# Shaping a nanobody against ribosomal protein uL13

The target is uL13, a protein of the large ribosomal subunit, from the Parcubacteria group. The nanobody's site is a largely helical surface where hydrophobic side chains lie among charged ones.

Target sequence: MIKIDANNLILGRVATEIATYLLGKHRASYVPYKITGEIVEVNNSEKIVVTGKKMLQKNYYHHTGYPGHLKTIKMKELSKADLLRQAVWNMLPKNKLRVERFKLLKLV

Starting nanobody: QVQLQESGGGLVQAGGSLRLSCAASGSLSSLYLMGWYRQAPGKQREFVAISLDFGPDYAGSVKGRFTISRDNAKNTVYLQMNSLEPEDTAVYYCNVYDNRNEYWGQGTQVTVSA

Modelled complex:
Amino acid sequence: MIKIDANNLILGRVATEIATYLLGKHRASYVPYKITGEIVEVNNSEKIVVTGKKMLQKNYYHHTGYPGHLKTIKMKELSKADLLRQAVWNMLPKNKLRVERFKLLKLV
Amino acid sequence: QVQLQESGGGLVQAGGSLRLSCAASGSLSSLYLMGWYRQAPGKQREFVAISLDFGPDYAGSVKGRFTISRDNAKNTVYLQMNSLEPEDTAVYYCNVYDNRNEYWGQGTQVTVSA
């Protein structure tokens, strides 16, 4: 198990480090088709530093099922913990192991 | 300490629809992942769909036909299954992940007849 204190850490940097541990790339036994990563426990995720504007500009839209109709629904704004989860999720390879690797992440 | 109650399985003709539901109860302070897996006879359990706070994800074989949704007030996840094919016949399992604890339902049978 790897413990990370996210206090005052930059979102992109800490997400990259977490993703490396979840994949197991820090281990000599790493292979891309197996779960070789470690459990990562992150403290103080609400104290991360968010520097990119992209995550704050994201809008979500829902269709009502009627042709040509777009309804703008204000989605839940993501907390810093959710921003970290999203960043880590986006950095994991899009394969059958993504969900199981993501489950190794614990925000305390 | 999380209990899962699955419902909505059954027998349906090809092209038909079913809606599965799974209600989670108990110590529910931080449910982050809710989703569905399935296991056909003689095959390994496979991922179907997952609901994340920042959007859903699907297995390629069901994308466009299945829709996952959740009601956080009821801690319930749904799987709307449209355009069902005989290859979708399996036991469907609810899966819930509570930060580090993983819970599985007992499964509900879905059978799609030609």
């Amino acid at each position: 198990m790897i413990k990370i204190d996210a206090n005052n850490l930059i979102l992109g940097r800490v997400a990259t480090e977490i993703a490396t541990y979840l994949l197991g790339k820090h281990r000599a036994s790493y292979v891309p088709y197996k779960i070789t990563g470690e459990i990562v426990e992150v403290n103080n995720s609400e104290k991360i530093v968010v520097t990119g504007k992209k995550m704050l500009q994201k809008n979500y839209y829902h269709h009502t099922g009627y042709p040509g109709h777009l309804k703008t629904i204000k989605m839940k704004e993501l907390s810093k913990a959710d921003l970290l989860r999203q960043a880590v999720w986006n950095m994991l390879p899009k394969n059958k192991l993504r969900v199981e690797r993501f489950k190794l992440l614990k925000l305390v | 300490q999380v209990q899962l109650q699955e419902s909505g399985g059954g027998l349906v003709q090809a092209g038909g629809s079913l809606r599965l539901s799974c209600a989670a109860s108990g110590s529910l302070s931080s449910l982050y992942l809710m989703g569905w897996y399935r296991q056909a006879p003689g095959k390994q359990r496979e991922f179907v769909a997952i609901s994340l706070d920042f959007g859903p994800d699907y297995a390629g074989s069901v994308k466009g036909r299945f829709t996952i949704s959740r009601d956080n007030a009821k801690n319930t996840v749904y799987l709307q299954m449209n355009s069902l094919e005989p290859e979708d016949t399996a036991v469907y399992y609810c899966n819930v992940y509570d930060n580090r604890n993983e819970y599985w339902g007992q499964g509900t049978q879905v059978t799609v007849s030609a």

All structures and binding outcomes here are computed, and none has been measured. Residues are numbered sequentially along each chain, without an antibody numbering scheme.

At the start, the binder's CDR2 covers target R85, Q86, W89, V99 and F102, helped by CDR1 and the framework. CDR3 lies along target K103, K106 and L107. Each variant is made from, and compared with, the best design so far, called the template.

## CDR3 and the neighboring loops

What does L33G+L52G+N99L do across the three CDRs? It is predicted to bind far worse. In the template, binder L33 and L52 both rest on target F102, while binder N99 hydrogen-bonds to the backbone of target L107. The variant cannot be placed reliably. Glycine removes hydrophobic bulk and leucine cannot form a side-chain hydrogen bond, so any of the three could contribute.

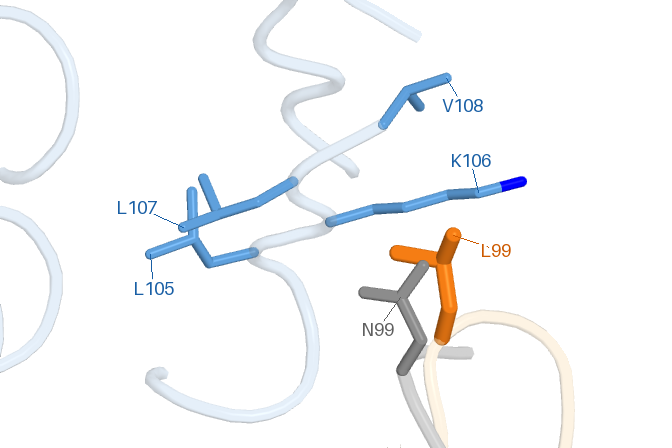
N99L, laid onto the template's pose, is shown by target K106 and L107, with the old side chain gray, the new one orange and target residues blue. Dashes in these pictures mark polar contacts in a single prediction; the discussion ignores those that don't recur across predictions.

How does N99E fare alone in CDR3? The score is about the same, and the template stays. The glutamate gives up target K106 and L107 for a salt bridge with target R85, while binder Y97 loses its packing against target K103. Gain and loss may roughly cancel.

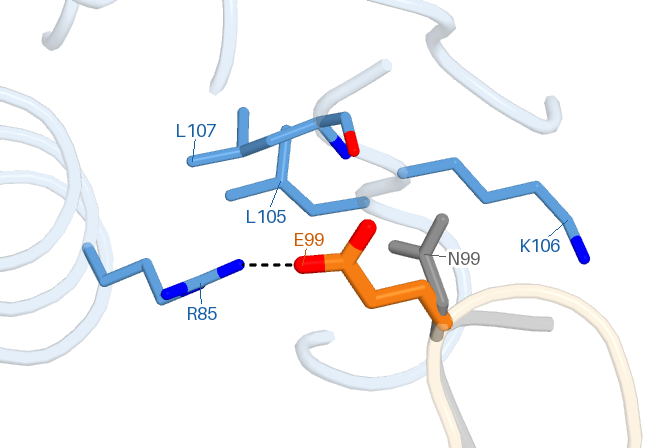
N99E is shown with target R85, L105, K106 and L107.

What about a large aromatic in CDR3, with E102W? This substitution is expected to hurt. Binder E102 sits near the like charge of target E100 but forms a salt bridge with target K103. With tryptophan, no dependable pose emerges. Losing the bridge or adding bulk may outweigh any relief from repulsion.

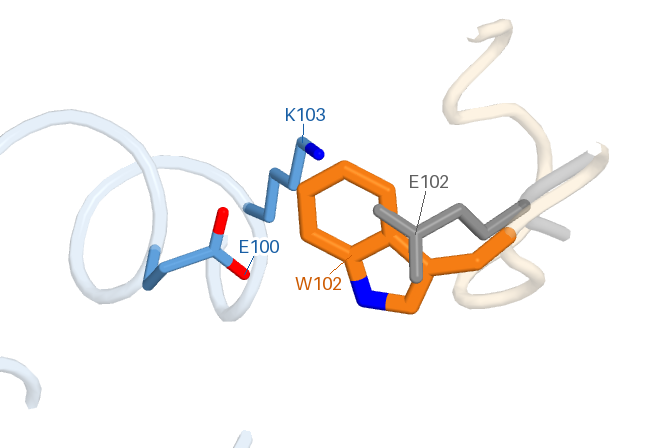
E102W is laid onto the template's pose beside target E100 and K103.

How does D57S+N99H compare? The calculation disfavors it. Binder D57 in CDR2 had leaned on target W89, which a shorter serine might not reach, and histidine may not reproduce the backbone hydrogen bond made by binder N99. The variant's placement is uncertain, and the two effects cannot be separated.

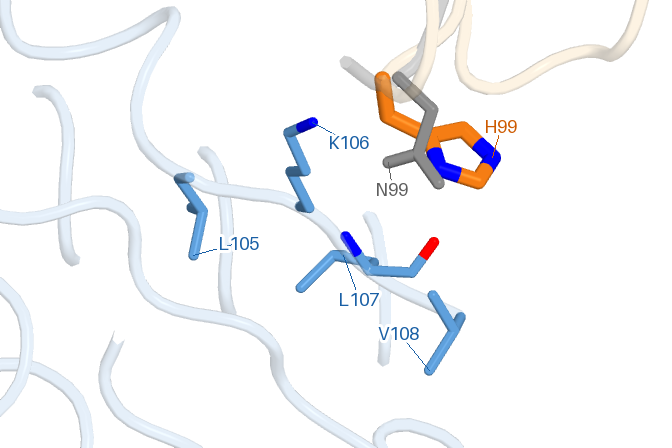
N99H is shown along target L105 to V108.

## The aromatic contacts of CDR2 and CDR3

What happens when F54H+Y97W exchanges two rings? The variant is far inferior by the score. In the template, F54 of CDR2 nestles against target R85, Q86 and W89, while Y97 of CDR3 lies on target K103 and hydrogen-bonds to its backbone. Histidine is more polar and tryptophan bulkier than the residues they replace, but without a trustworthy pose either explanation is tentative.

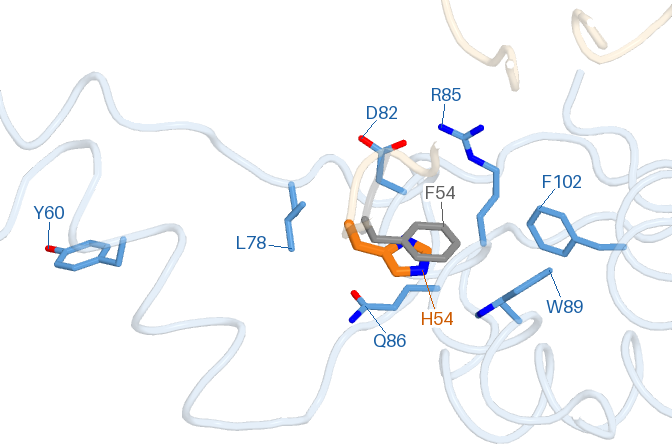
F54H is shown among target L78, R85, Q86 and W89.

Does removing the CDR3 ring with Y97I matter? Predicted binding is essentially unchanged, so the template is kept. The pose shifts, and isoleucine still touches target K103 without the backbone hydrogen bond. This suggests that nonpolar contact with the lysine can suffice.

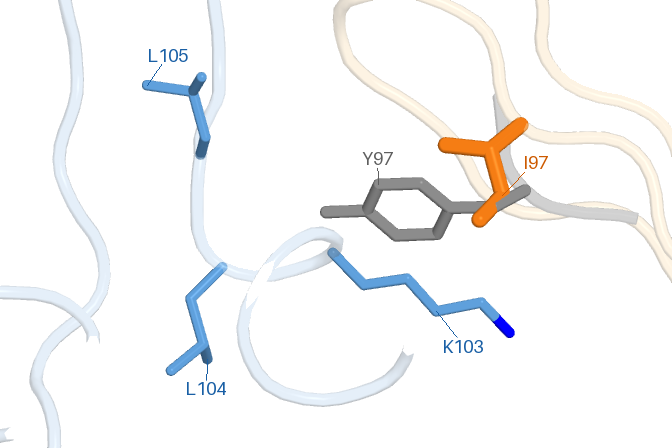
Y97I is shown with target K103, L104 and L105.

Where does F54H+Y97L+N99Q land? It is strongly disfavored by the calculation. The substitutions alter the template's contacts with target W89, K103 and L107, and no convincing arrangement replaces them. Both variants containing F54H fare badly, which casts suspicion on that substitution without isolating it.

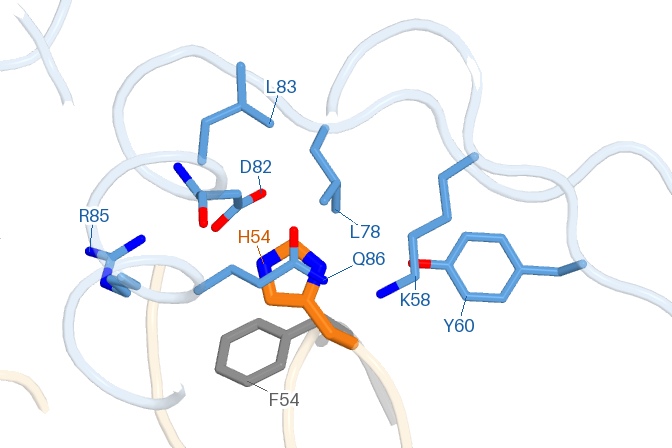
F54H is laid onto the template's pose near target D82, R85 and Q86.

What comes of I50L+L52Y within CDR2? The pair is predicted to bind worse. Binder I50 had met target V99, and binder L52 had met target W89 and F102. The new contacts are uncertain. Altered branching or a larger ring may fit this hydrophobic patch poorly.

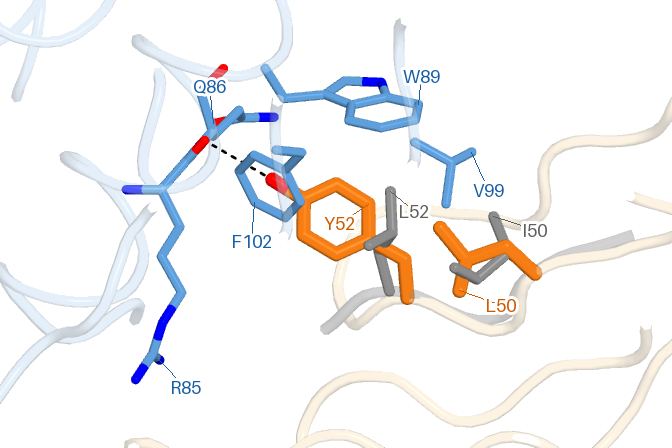
I50L and L52Y are shown with target W89, V99 and F102.

And L52E+F54M+Y97Q? By the score, it is much inferior. The template's L52 and F54 share target W89, and its Y97 holds target K103. The variant has no well-defined pose. Putting a charge against aromatic residues could be costly, as could removing the rings.

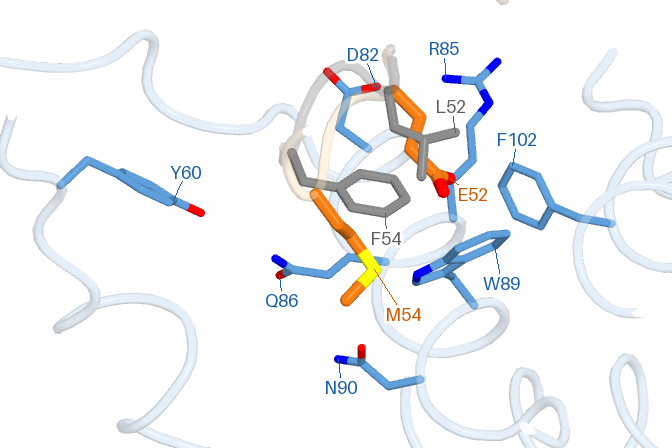
L52E and F54M are laid onto the template's pose by target Q86, W89 and F102.

What does F54P do by itself? It is expected to hurt. The phenyl ring that lay against target R85, Q86 and W89 is gone, and the binder's position becomes uncertain. Proline offers less surface and restricts the backbone, and either could matter.

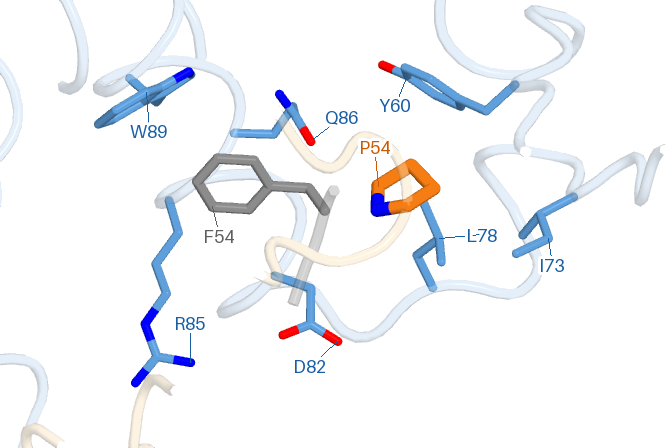
F54P is shown with target R85, Q86 and W89.

## Around target D82, R85 and K103

How does S30R+D53N+N99D, which changes a charge in each CDR, turn out? It is predicted to bind better and becomes the template. Binder D53 had faced the like charge of target D82, whereas neutral N53 rests against it and forms a hydrogen bond. Binder D99 only grazes target R85 and L105 to L107, and position 30 has no steady contact before or after. Relief of repulsion at target D82 is a plausible cause, though D53N is never tested alone.

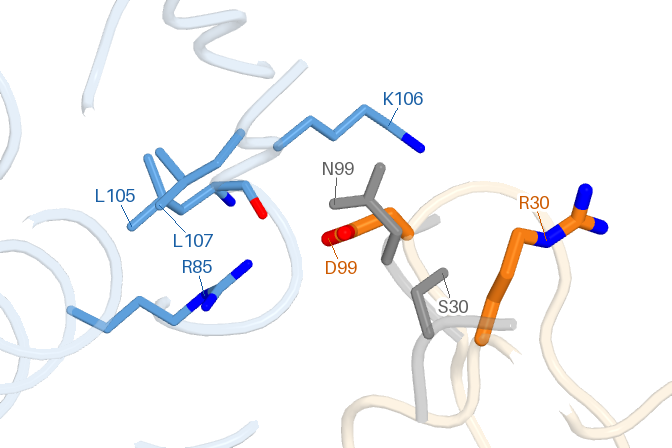
N99D and S30R are shown with target R85 and L105 to L107.

On this template, what is the effect of F54M? The calculation disfavors it heavily. Binder F54 touches target L78, R85, Q86 and W89. In a shifted pose, methionine keeps target L78 and Q86 and reaches Y60, but leaves R85 and W89. A flexible hydrophobic chain apparently cannot stand in for the flat ring.

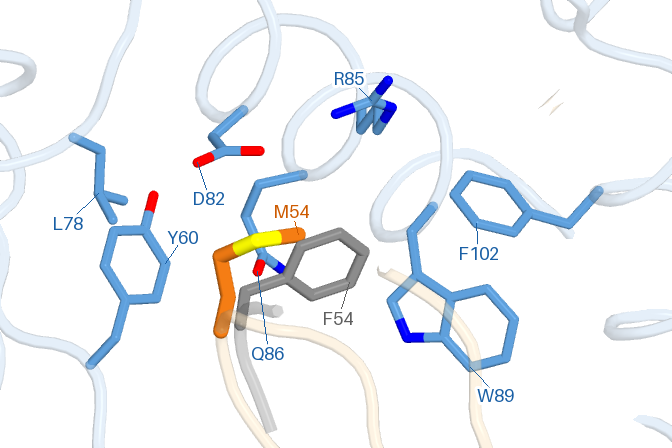
F54M is shown among target Y60, L78, R85, Q86 and W89.

What follows from Y32M+F54L+R100D? Predicted binding is far worse. Binder Y32 in CDR1 had covered target R85 and F102, while binder R100 in CDR3 only brushed target K106. No reliable pose remains. Removing both rings from target R85 may be responsible, although the charge reversal cannot be excluded.

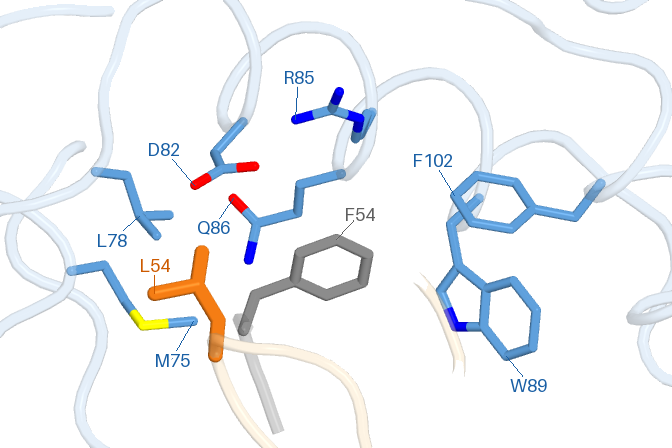
F54L is laid onto the template's pose near target L78, R85, Q86 and W89.

How does Y97L fare alone? It is favored by the calculation and carried forward. Leucine stays against target K103 but gives up tyrosine's hydrogen bonds to that residue's backbone and to target K106. Elsewhere, binder I50 gains contact with target W89, so the binder may settle more snugly. Isoleucine's earlier lack of effect could reflect its different shape or the different template. Y97L also appeared in a strongly disfavored triple, a reminder that a group's outcome need not apply to each member.

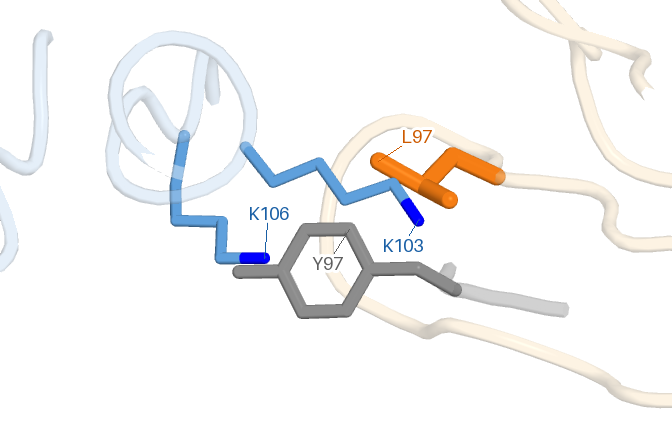
Y97L is shown with target K103 and K106.

## The rim and center of the site

Does reverting CDR1 with R30S change anything? The score hardly moves, and the template retains R30. Neither side chain holds a steady contact here, which suggests that the earlier gain came from D53N, N99D or both.

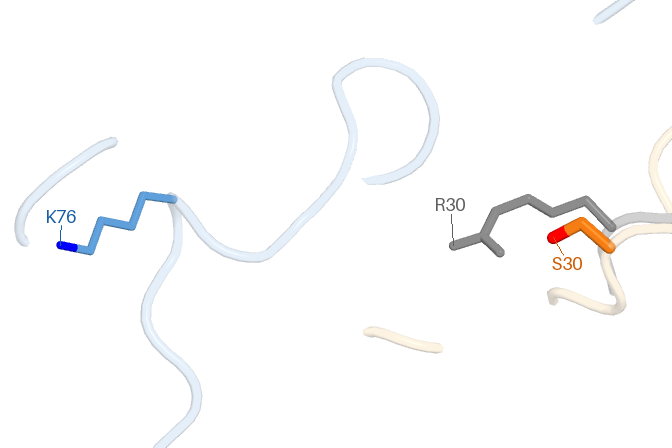
R30S is shown with target K76.

What does one added hydroxyl, F54Y, do? The variant is predicted to bind far worse. Tyrosine still meets target R85, Q86 and W89, but not L78. Binder L52 also loses its packing against target F102, as does binder N53 against target D82. The hydroxyl's size or polarity may unsettle the neighboring CDR2 residues.

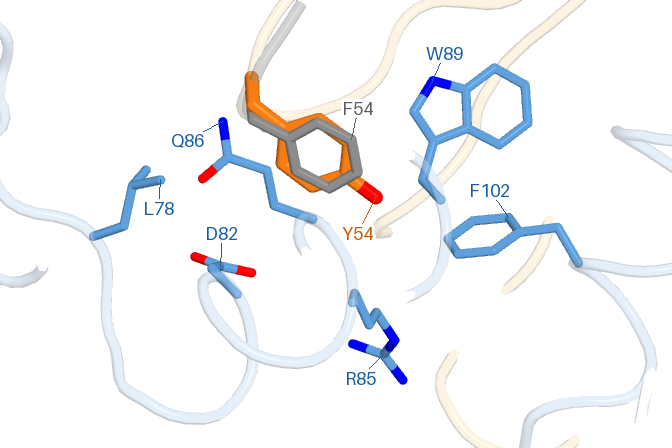
F54Y is shown among target L78, D82, R85, Q86, W89 and F102.

What about L31I+P56T, in CDR1 and CDR2? The pair is superior by the score and becomes the template. Neither position touches the target consistently, before or after, so contacts do not explain the gain. An effect on loop shape or flexibility is possible.

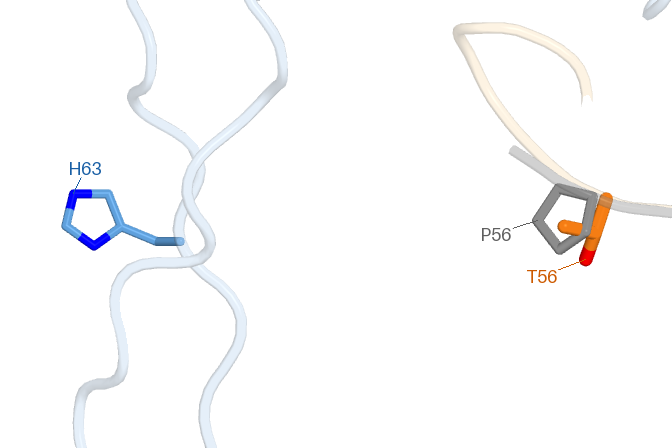
P56T is shown with target H63.

How does neutralizing a CDR3 acid with E102Q play out? It is expected to hurt, and the template stands. The salt bridge from binder E102 to target K103 becomes a hydrogen bond. Together with E102W, this suggests that the negative charge itself is useful.

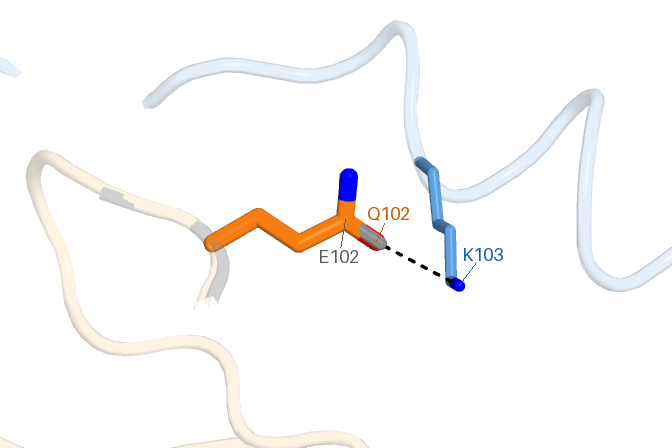
E102Q is shown by target K103, with the old binder laid onto the new pose.

## The whole interface

The best design carries S30R+L31I+D53N+P56T+Y97L+N99D. It is predicted to bind far better than the starting nanobody, with moderate confidence in the modelled interface.

Final nanobody: QVQLQESGGGLVQAGGSLRLSCAASGSLSRIYLMGWYRQAPGKQREFVAISLNFGTDYAGSVKGRFTISRDNAKNTVYLQMNSLEPEDTAVYYCNVLDDRNEYWGQGTQVTVSA

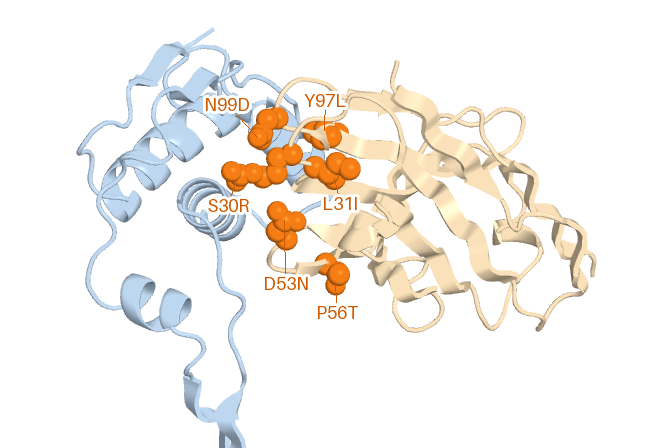
The final complex has the target in pale blue, the binder in pale orange and the side chains that differ from the start as orange spheres.

The predictions favor a hydrophobic center over target W89, V99 and F102, supplied by binder Y32, L33, F47, I50, L52 and F54. The clearest preference is for phenylalanine at 54, where proline, methionine and tyrosine are each disfavored alone. Positions 32, 33, 50 and 52 are changed only in groups and F47 is never changed, so their individual needs are less certain.

Around that center, the predictions favor partners suited to the target's charged residues. Target K103 is best served by leucine at binder 97 and glutamate at 102, alongside hydrogen bonds from binder Y37 and N95. Neutral N53 on the binder appears to suit target D82. Binder D99 forms a salt bridge with target R85 in the final model, though its own benefit is unproven. Binder R30 ends up near that same positive charge and seems dispensable.

The calculations argue against replacing binder F54 or removing the charge at 102 and, more tentatively, against glycine, an acid or a larger ring at 52.